The starting design was a nanobody of 117 residues, modelled against the copper chaperone PCu(A)C from a Gammaproteobacteria bacterium. Its three binding loops and part of its framework lay across the target's strands and adjoining loops. All structures here are predictions, and every verdict on binding was computed from them, not measured.

Target: MWITLGIPLFANEGISFNNAIIRQPLGSQDFTAAYVNITNHRNTQLNISGADAPWTGKIEFHETVITHDRTSMRPLLQLVVVPKATLHMDPGNIHIMLFRLKLNSMSNPTITFVTADGESLPVSFEIKSIETVSAHETH

Starting nanobody: QVQLQESGGGLVEAGGSLRLSCLGSGLTDDVFAFGWFRQAPGKEREFVASIRTDDDSTNYADSVKGRFTISRDNAKNTVYLQMSSLKPEDTAVYYCAGFLPTAKYVWGQGTQVTVSS

Folding the sequences together gives this model.
Amino acid sequence: MWITLGIPLFANEGISFNNAIIRQPLGSQDFTAAYVNITNHRNTQLNISGADAPWTGKIEFHETVITHDRTSMRPLLQLVVVPKATLHMDPGNIHIMLFRLKLNSMSNPTITFVTADGESLPVSFEIKSIETVSAHETH
Amino acid sequence: QVQLQESGGGLVEAGGSLRLSCLGSGLTDDVFAFGWFRQAPGKEREFVASIRTDDDSTNYADSVKGRFTISRDNAKNTVYLQMSSLKPEDTAVYYCAGFLPTAKYVWGQGTQVTVSS
Repeated sequence: MWITLGIPLFANEGISFNNAIIRQPLGSQDFTAAYVNITNHRNTQLNISGADAPWTGKIEFHETVITHDRTSMRPLLQLVVVPKATLHMDPGNIHIMLFRLKLNSMSNPTITFVTADGESLPVSFEIKSIETVSAHETH
Repeated sequence: QVQLQESGGGLVEAGGSLRLSCLGSGLTDDVFAFGWFRQAPGKEREFVASIRTDDDSTNYADSVKGRFTISRDNAKNTVYLQMSSLKPEDTAVYYCAGFLPTAKYVWGQGTQVTVSS
């Protein structure tokens, strides 16, 4: 007794992406950070092993690490989202570093995430200006 | 916190050279990349050069390639911008910046560079 015959396959639809943001690069700077929330609606672990975009030369996943009042970035070989969980990216935990940018006149550039199983997950990002934090605030 | 202070700006003749320094204090070992930016009157702040702290790789704006060199002296917590073959269009306030692991910038106060013809 089963109802699977009437249920569509949702392999790519079992994963949702929300709040996908690229920080506007300052001037002609060729790197920036990006963020996205990744929800795994599946019953199996999601392993994202990489990402690609034709408008960037290198995409790295980084984790912010705080040890004894020190802060650094640590590269992650993959992003792991356990079943039924959401991976939240924001300044201060996990973010995407984009290097060697070629963001010419793009309003909603696409980053394609690749799972360890070889699935391609294209995601549209919004470019946003994020307020700069200065050691000396000027107003 | 990271604090940055630029020095070395001034008046220089076209074709001349100048070295800017950016002294870091506080948790400067946390900074992912240092950079130099500049802003001329009535213009947006523009990228000049950057150096990553993990591998010392550098990048330059096209307008300064071959003329400017960014470097670091970790023992002095100082980032340098060596400028040569200066042109009047290089006239600007130059800012040192640190790109933090939180993907945010900290800025120095700026130092004026004026290139006369």

Numbering runs sequentially along each chain, not by an antibody scheme. In the binder's CDR1, D30 formed a salt bridge with target R70, and F32 rested against target H62, M73 and F99. From CDR2, R52 reached target F99. CDR3 stretched from target R23 to the strand carrying T71 through M73, while framework residues F37, F47 and W107 met the target loop running from L26 to Q29.

## Trial 1: F32D

As far as binding the target goes, F32D was predicted to be detrimental. The CDR1 phenylalanine had lain against target H62, M73 and F99, and with aspartate the complex could not be modelled reliably. A short, charged side chain is probably a poor substitute for a ring on this largely nonpolar patch.

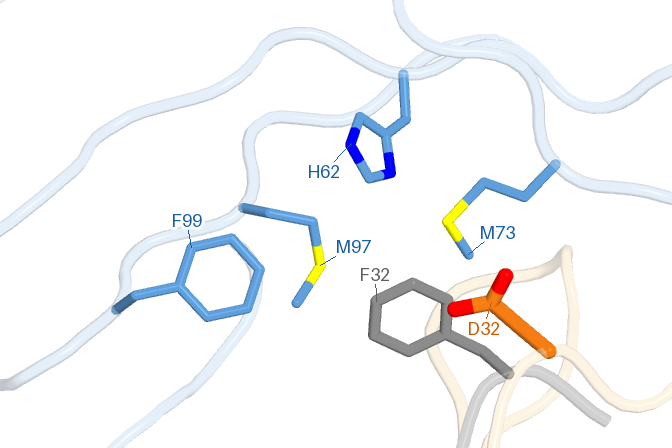
F32D beside target H62, M73, M97 and F99, with the old side chain gray, the new one orange and target residues blue. The close-ups each come from a single predicted structure, whose polar contacts are dashed; a bond that most other predictions lack is treated as absent in the text.

## Trial 2: K104R

Carrying K104R, the modelled complex appeared about as stable as the starting design. The CDR3 lysine touched target P91, and arginine kept that contact while also reaching V133. Both side chains are long and positive, and neither formed a salt bridge. The edit was not kept.

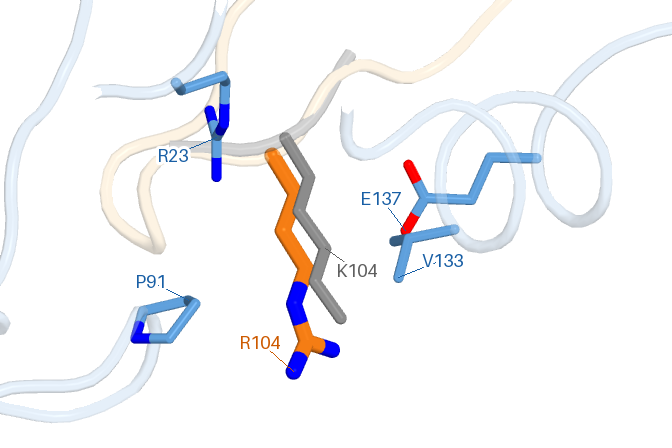
K104R with target R23, P91, V133 and E137.

## Trial 3: F32L

Taken on its own, F32L appeared to disfavor binding in the prediction. Leucine preserved the nonpolar character of this CDR1 position, yet no dependable binding arrangement emerged. The patch around target H62, M73 and F99 may need the breadth and flatness of a ring, beyond hydrophobicity alone.

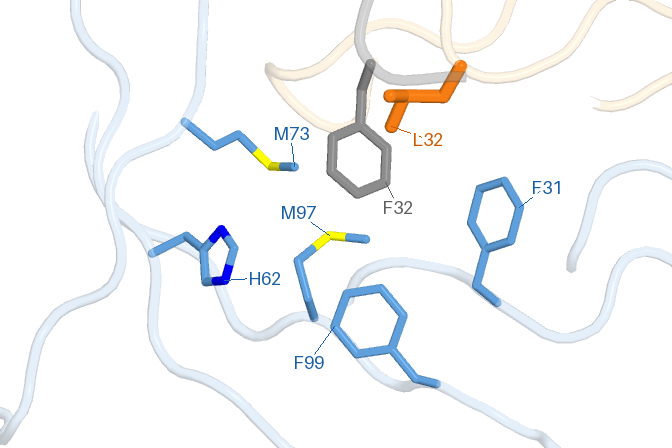
F32L with target F31, H62, M73, M97 and F99.

## Trial 4: F32Y and N59D

Together, F32Y and N59D were predicted to harm binding. Again the binder could not be placed with confidence, so there were no new contacts to read. Tyrosine added a hydroxyl to the CDR1 ring, while in CDR2 an acid replaced the asparagine that had hydrogen bonded to target D30. A poorly accommodated hydroxyl or repulsion between aspartates could each be responsible.

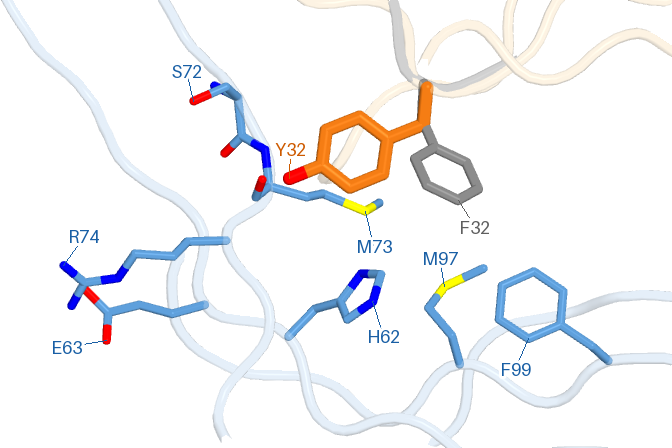
F32Y, with the variant laid onto the earlier design's pose, near target H62, M73, M97 and F99.

## Trial 5: A103Q

With A103Q, the predicted complex appeared far more stable than the starting design. Alanine at this CDR3 position had offered only a backbone hydrogen bond to target R23. Glutamine retained it, settled against target A33 and H95, and hydrogen bonded to Y35, H95 and the backbone of G92. Its amide can both donate and accept hydrogen bonds, which likely suited this partly polar recess. This became the best design so far.

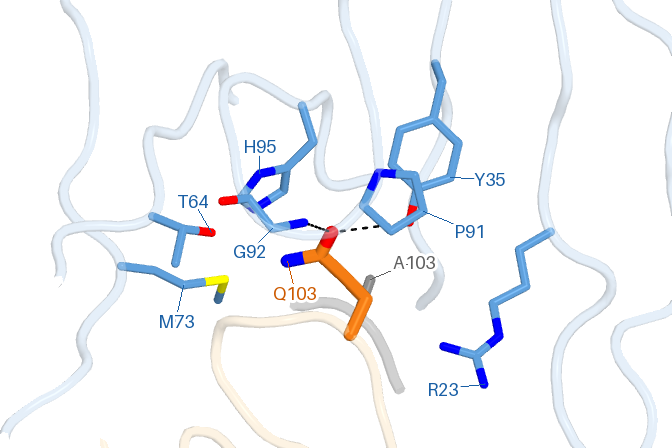
A103Q with target R23, Y35, G92 and H95.

## Trial 6: L27N

By itself, L27N appeared binding-neutral in the model. The CDR1 leucine only grazed target D69, and asparagine did the same. With so little contact, a change in polarity presumably had little to act on. Leucine stayed.

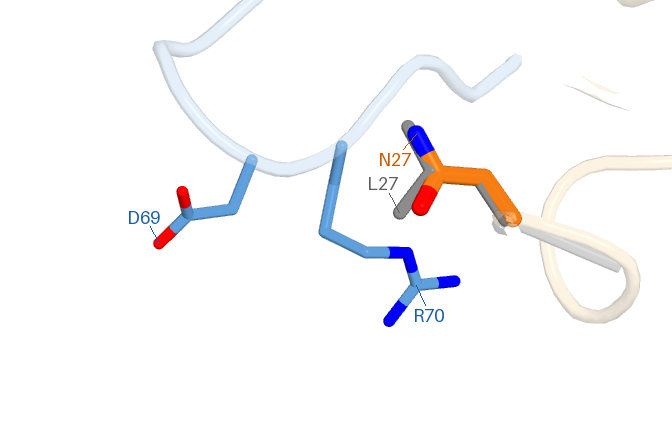
L27N with target D69 and R70.

## Trial 7: Q103L

For predicted binding, Q103L was detrimental. Leucine kept the backbone bond to target R23 and nestled among A33, Y35, M73, P91 and H95, but could not make glutamine's side-chain hydrogen bonds. Filling this CDR3 site with nonpolar bulk apparently did not repay their loss.

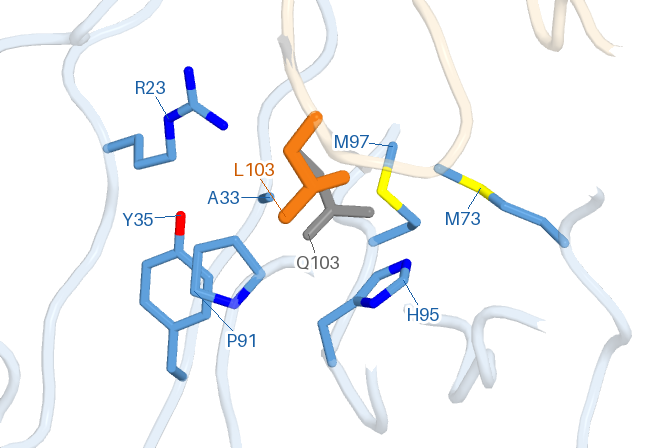
Q103L with target R23, A33, Y35, M73, P91 and H95.

## Trial 8: Y105I

Carrying Y105I, the modelled complex appeared less stable than the best design so far. The CDR3 tyrosine had leaned on target R23 and L26 and hydrogen bonded to Q29, whereas isoleucine made no lasting contact. The binder shifted, gaining some contacts elsewhere but losing the bond from its Q103 to target Y35. The tyrosine may therefore have helped set the whole orientation.

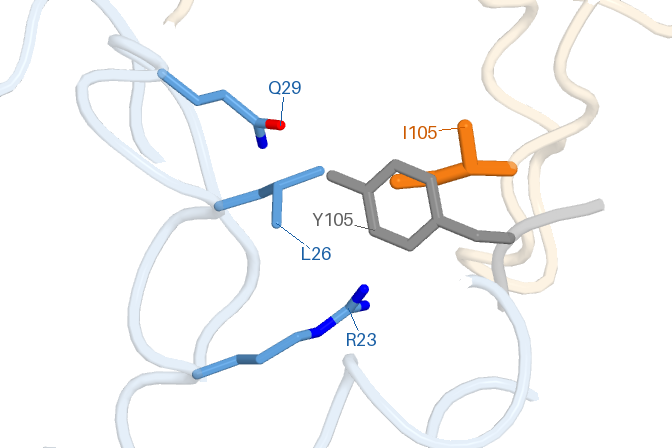
Y105I with target R23, L26 and Q29.

## Trial 9: Y105N

Taken alone, Y105N was computed to disfavor binding. Asparagine hydrogen bonded to target R23 but gave up the tyrosine's contacts with L26 and Q29. The binder moved again, and its D30 lost contacts with target R70 and T71. Neither smaller residue, polar or nonpolar, seemed able to span this site as tyrosine did.

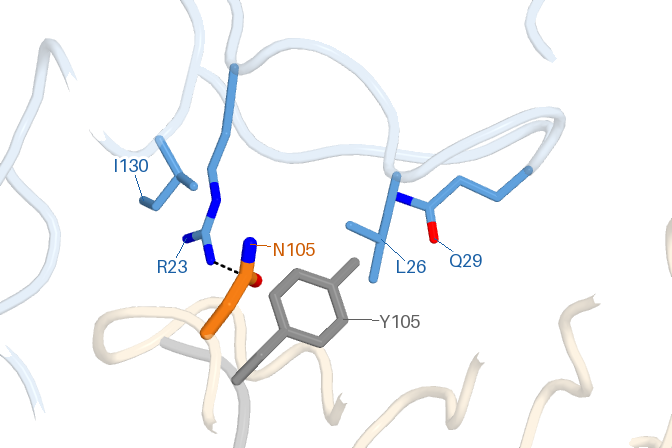
Y105N with target R23, L26, Q29 and I130.

## Trial 10: L27I

As far as target binding goes, L27I was predicted to be neutral. Isoleucine lay against target R70, where leucine had merely brushed D69. The new CDR1 contact brought no clear benefit, and the edit was set aside.

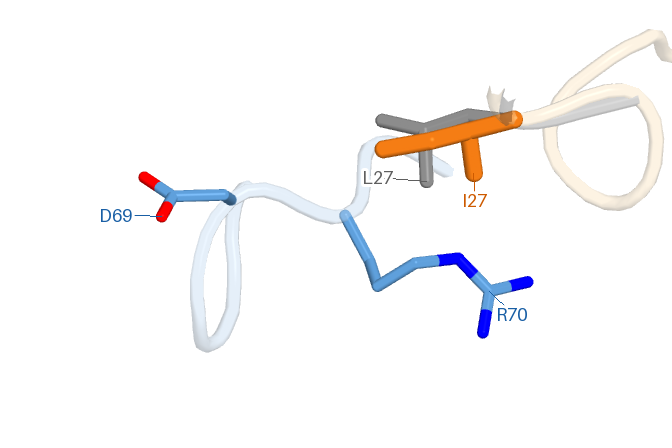
L27I with target D69 and R70.

## Trial 11: Q103V

With Q103V, the complex was predicted to be less stable than the best design so far. Valine kept the backbone bond to target R23 and touched R23 and H95, but the hydrogen bonds to Y35, H95 and G92 disappeared. Alongside alanine and leucine, this suggested that the site rewarded a polar tip with enough reach.

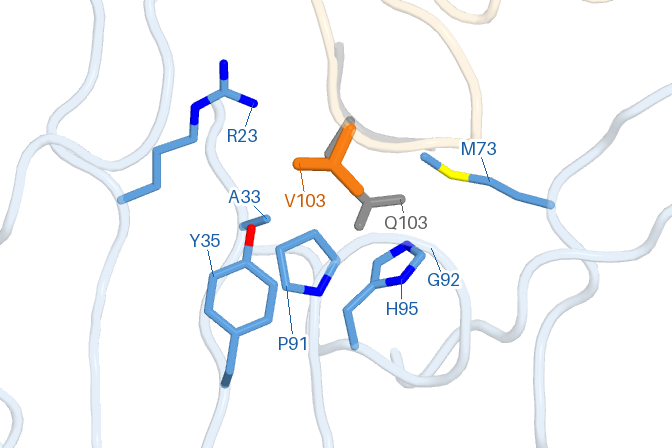
Q103V with target R23, Y35, G92 and H95.

## Trial 12: L27V

On its own, L27V appeared neutral for predicted binding. The shorter valine lost even leucine's faint contact with target D69, at no evident cost. This CDR1 side chain seemed to contribute little, and leucine was retained.

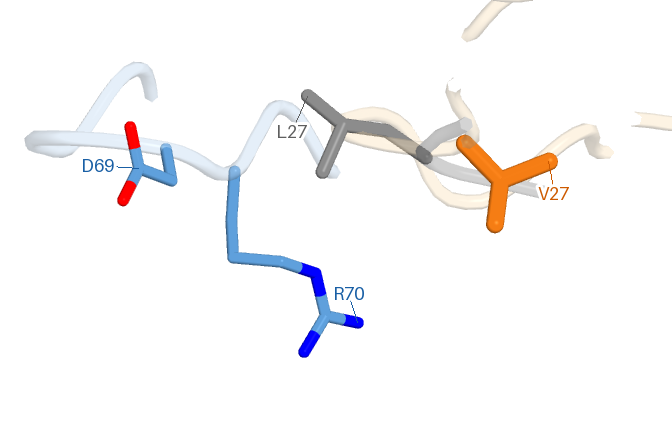
L27V with target D69 and R70.

## Trial 13: D29S

For binding the target, D29S was predicted to be beneficial. The CDR1 aspartate had hardly reached target R70, whereas serine hydrogen bonded to the backbone of T71. Binder T28 and D30 now paired backbone to backbone with T71, replacing D30's earlier contacts there, and the backbone of binder L27 bonded to R70. A small, uncharged side chain probably let the loop settle along the target strand. D29S joined A103Q in the best design so far.

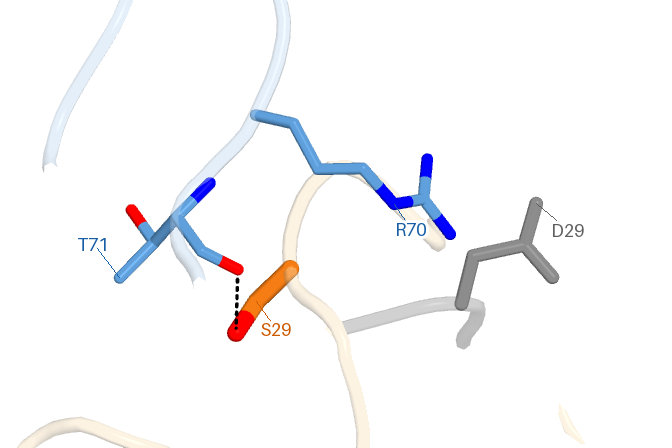
D29S, with the old binder laid onto the new pose, beside target R70 and T71.

## Trial 14: P101A

Carrying P101A, the modelled complex appeared less stable than the best design so far. Alanine kept proline's backbone bond to target T64 and its contacts with T71, S72 and M73, so local contacts did not explain the result. Nearby, binder T102 lost contact with target G92, and binder Q103 traded its bond to Y35 for one to T64. Proline's rigidity may have held CDR3 in shape.

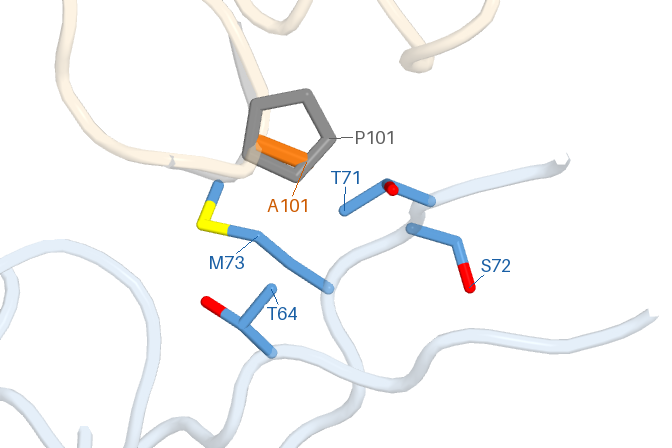
P101A with target T64, T71, S72 and M73.

## Trial 15: L27Y and F99V

Taken together, L27Y and F99V were predicted to disfavor binding strongly. In CDR1, tyrosine lay against target D69 and R70 but lost the backbone bond to R70. In CDR3, valine lost phenylalanine's contacts with target F31 and M97. The binder shifted and its backbone pairing with target T71 came apart. Removing the CDR3 ring is a plausible cause, but neither edit was tried alone.

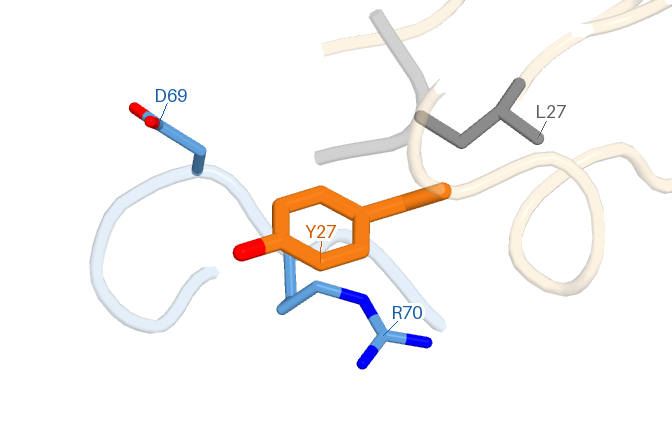
L27Y with target D69 and R70.

## Trial 16: L27R and Y105F

In terms of predicted binding, L27R with Y105F was highly detrimental. The CDR3 phenylalanine kept tyrosine's contacts with target R23 and L26 but lacked the hydroxyl to bond with Q29. The CDR1 arginine reached target D69 and the backbone of H68, while the loop lost its backbone pairing with T71 and the salt bridge from binder D30 to target R70. Either edit, or both, could account for the drop.

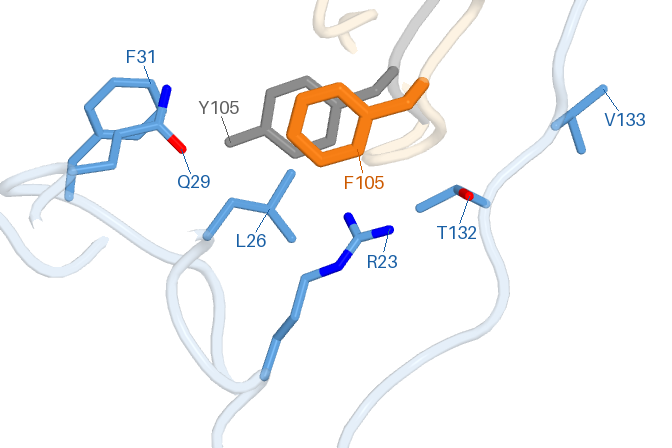
Y105F with target R23, L26 and Q29.

## Trial 17: V31I and R52F

With V31I and R52F, the predicted complex appeared more stable than the best design so far. Position 31 in CDR1 had no consistent target contact before or after. In CDR2, arginine had touched target F99, and phenylalanine met both F99 and F31, a natural setting for another ring. Binder F32 also regained contact with target H62, while binder N59 lost a bond to the backbone of target S28. Aromatic packing may explain the gain, though an indirect effect of isoleucine could not be excluded. Both edits were carried forward.

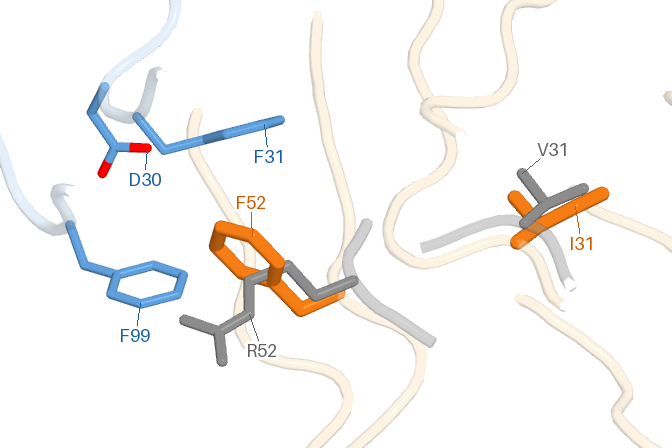
R52F and V31I with target D30, F31 and F99.

## Trial 18: F52Y

Taken on its own, F52Y appeared to disfavor binding strongly in the prediction. Tyrosine stayed against target F31 and F99 and added hydrogen bonds to target D30 and R100, while binder D54 and D55 formed salt bridges with R100. However, binder L27, F32 and T102 lost their contacts with target R70, H62 and G92, respectively. Accommodating the hydroxyl may have disturbed the other loops, a reminder that added polar contacts need not improve an interface.

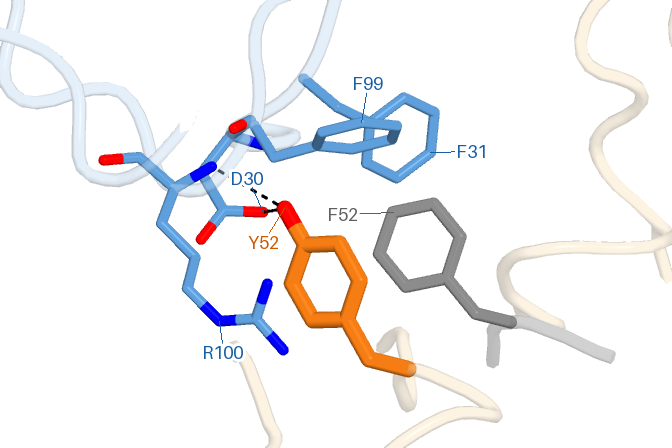
F52Y with target D30, F31, F99 and R100.

## What the target wants from a binder

The best design overall came from trial 17 and carried D29S, V31I, R52F and A103Q. Its interface was modelled with confidence, and it was predicted to bind far better than the start.

Final nanobody: QVQLQESGGGLVEAGGSLRLSCLGSGLTSDIFAFGWFRQAPGKEREFVASIFTDDDSTNYADSVKGRFTISRDNAKNTVYLQMSSLKPEDTAVYYCAGFLPTQKYVWGQGTQVTVSS

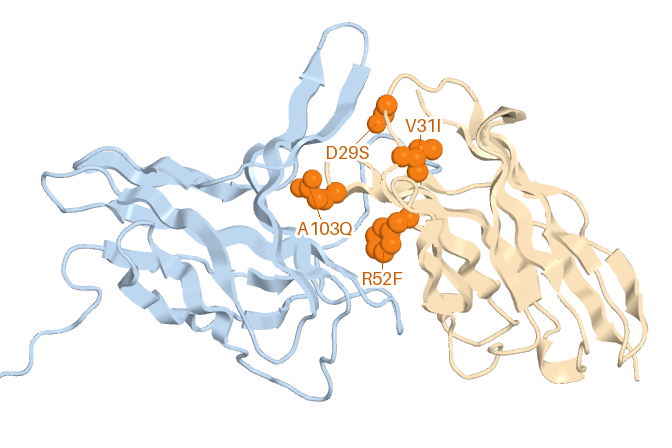
The whole final complex, with the target pale blue, the binder pale orange and side chains that differ from the start as orange spheres.

The predictions favor phenylalanines against the nonpolar surface formed by target F31, M73, M97 and F99. Binder F32 had the most direct support, while the evidence for binder F99 and the introduction of F52 came from paired edits. In CDR3, they favor a rigid proline at 101, a glutamine at 103 whose amide reaches target Y35, G92 and H95, and a tyrosine at 105 spanning target R23, L26 and Q29. In CDR1, they favor a small serine at 29, with the loop paired to target T71 and binder D30 bridging to R70.

Positions 27 and 104 of the binder tolerated the modest substitutions tried alone. The predictions argue against aspartate or leucine at 32, nonpolar side chains at 103, shrinking the residue at 105, and adding a hydroxyl to the ring at 52, even where such changes create new contacts.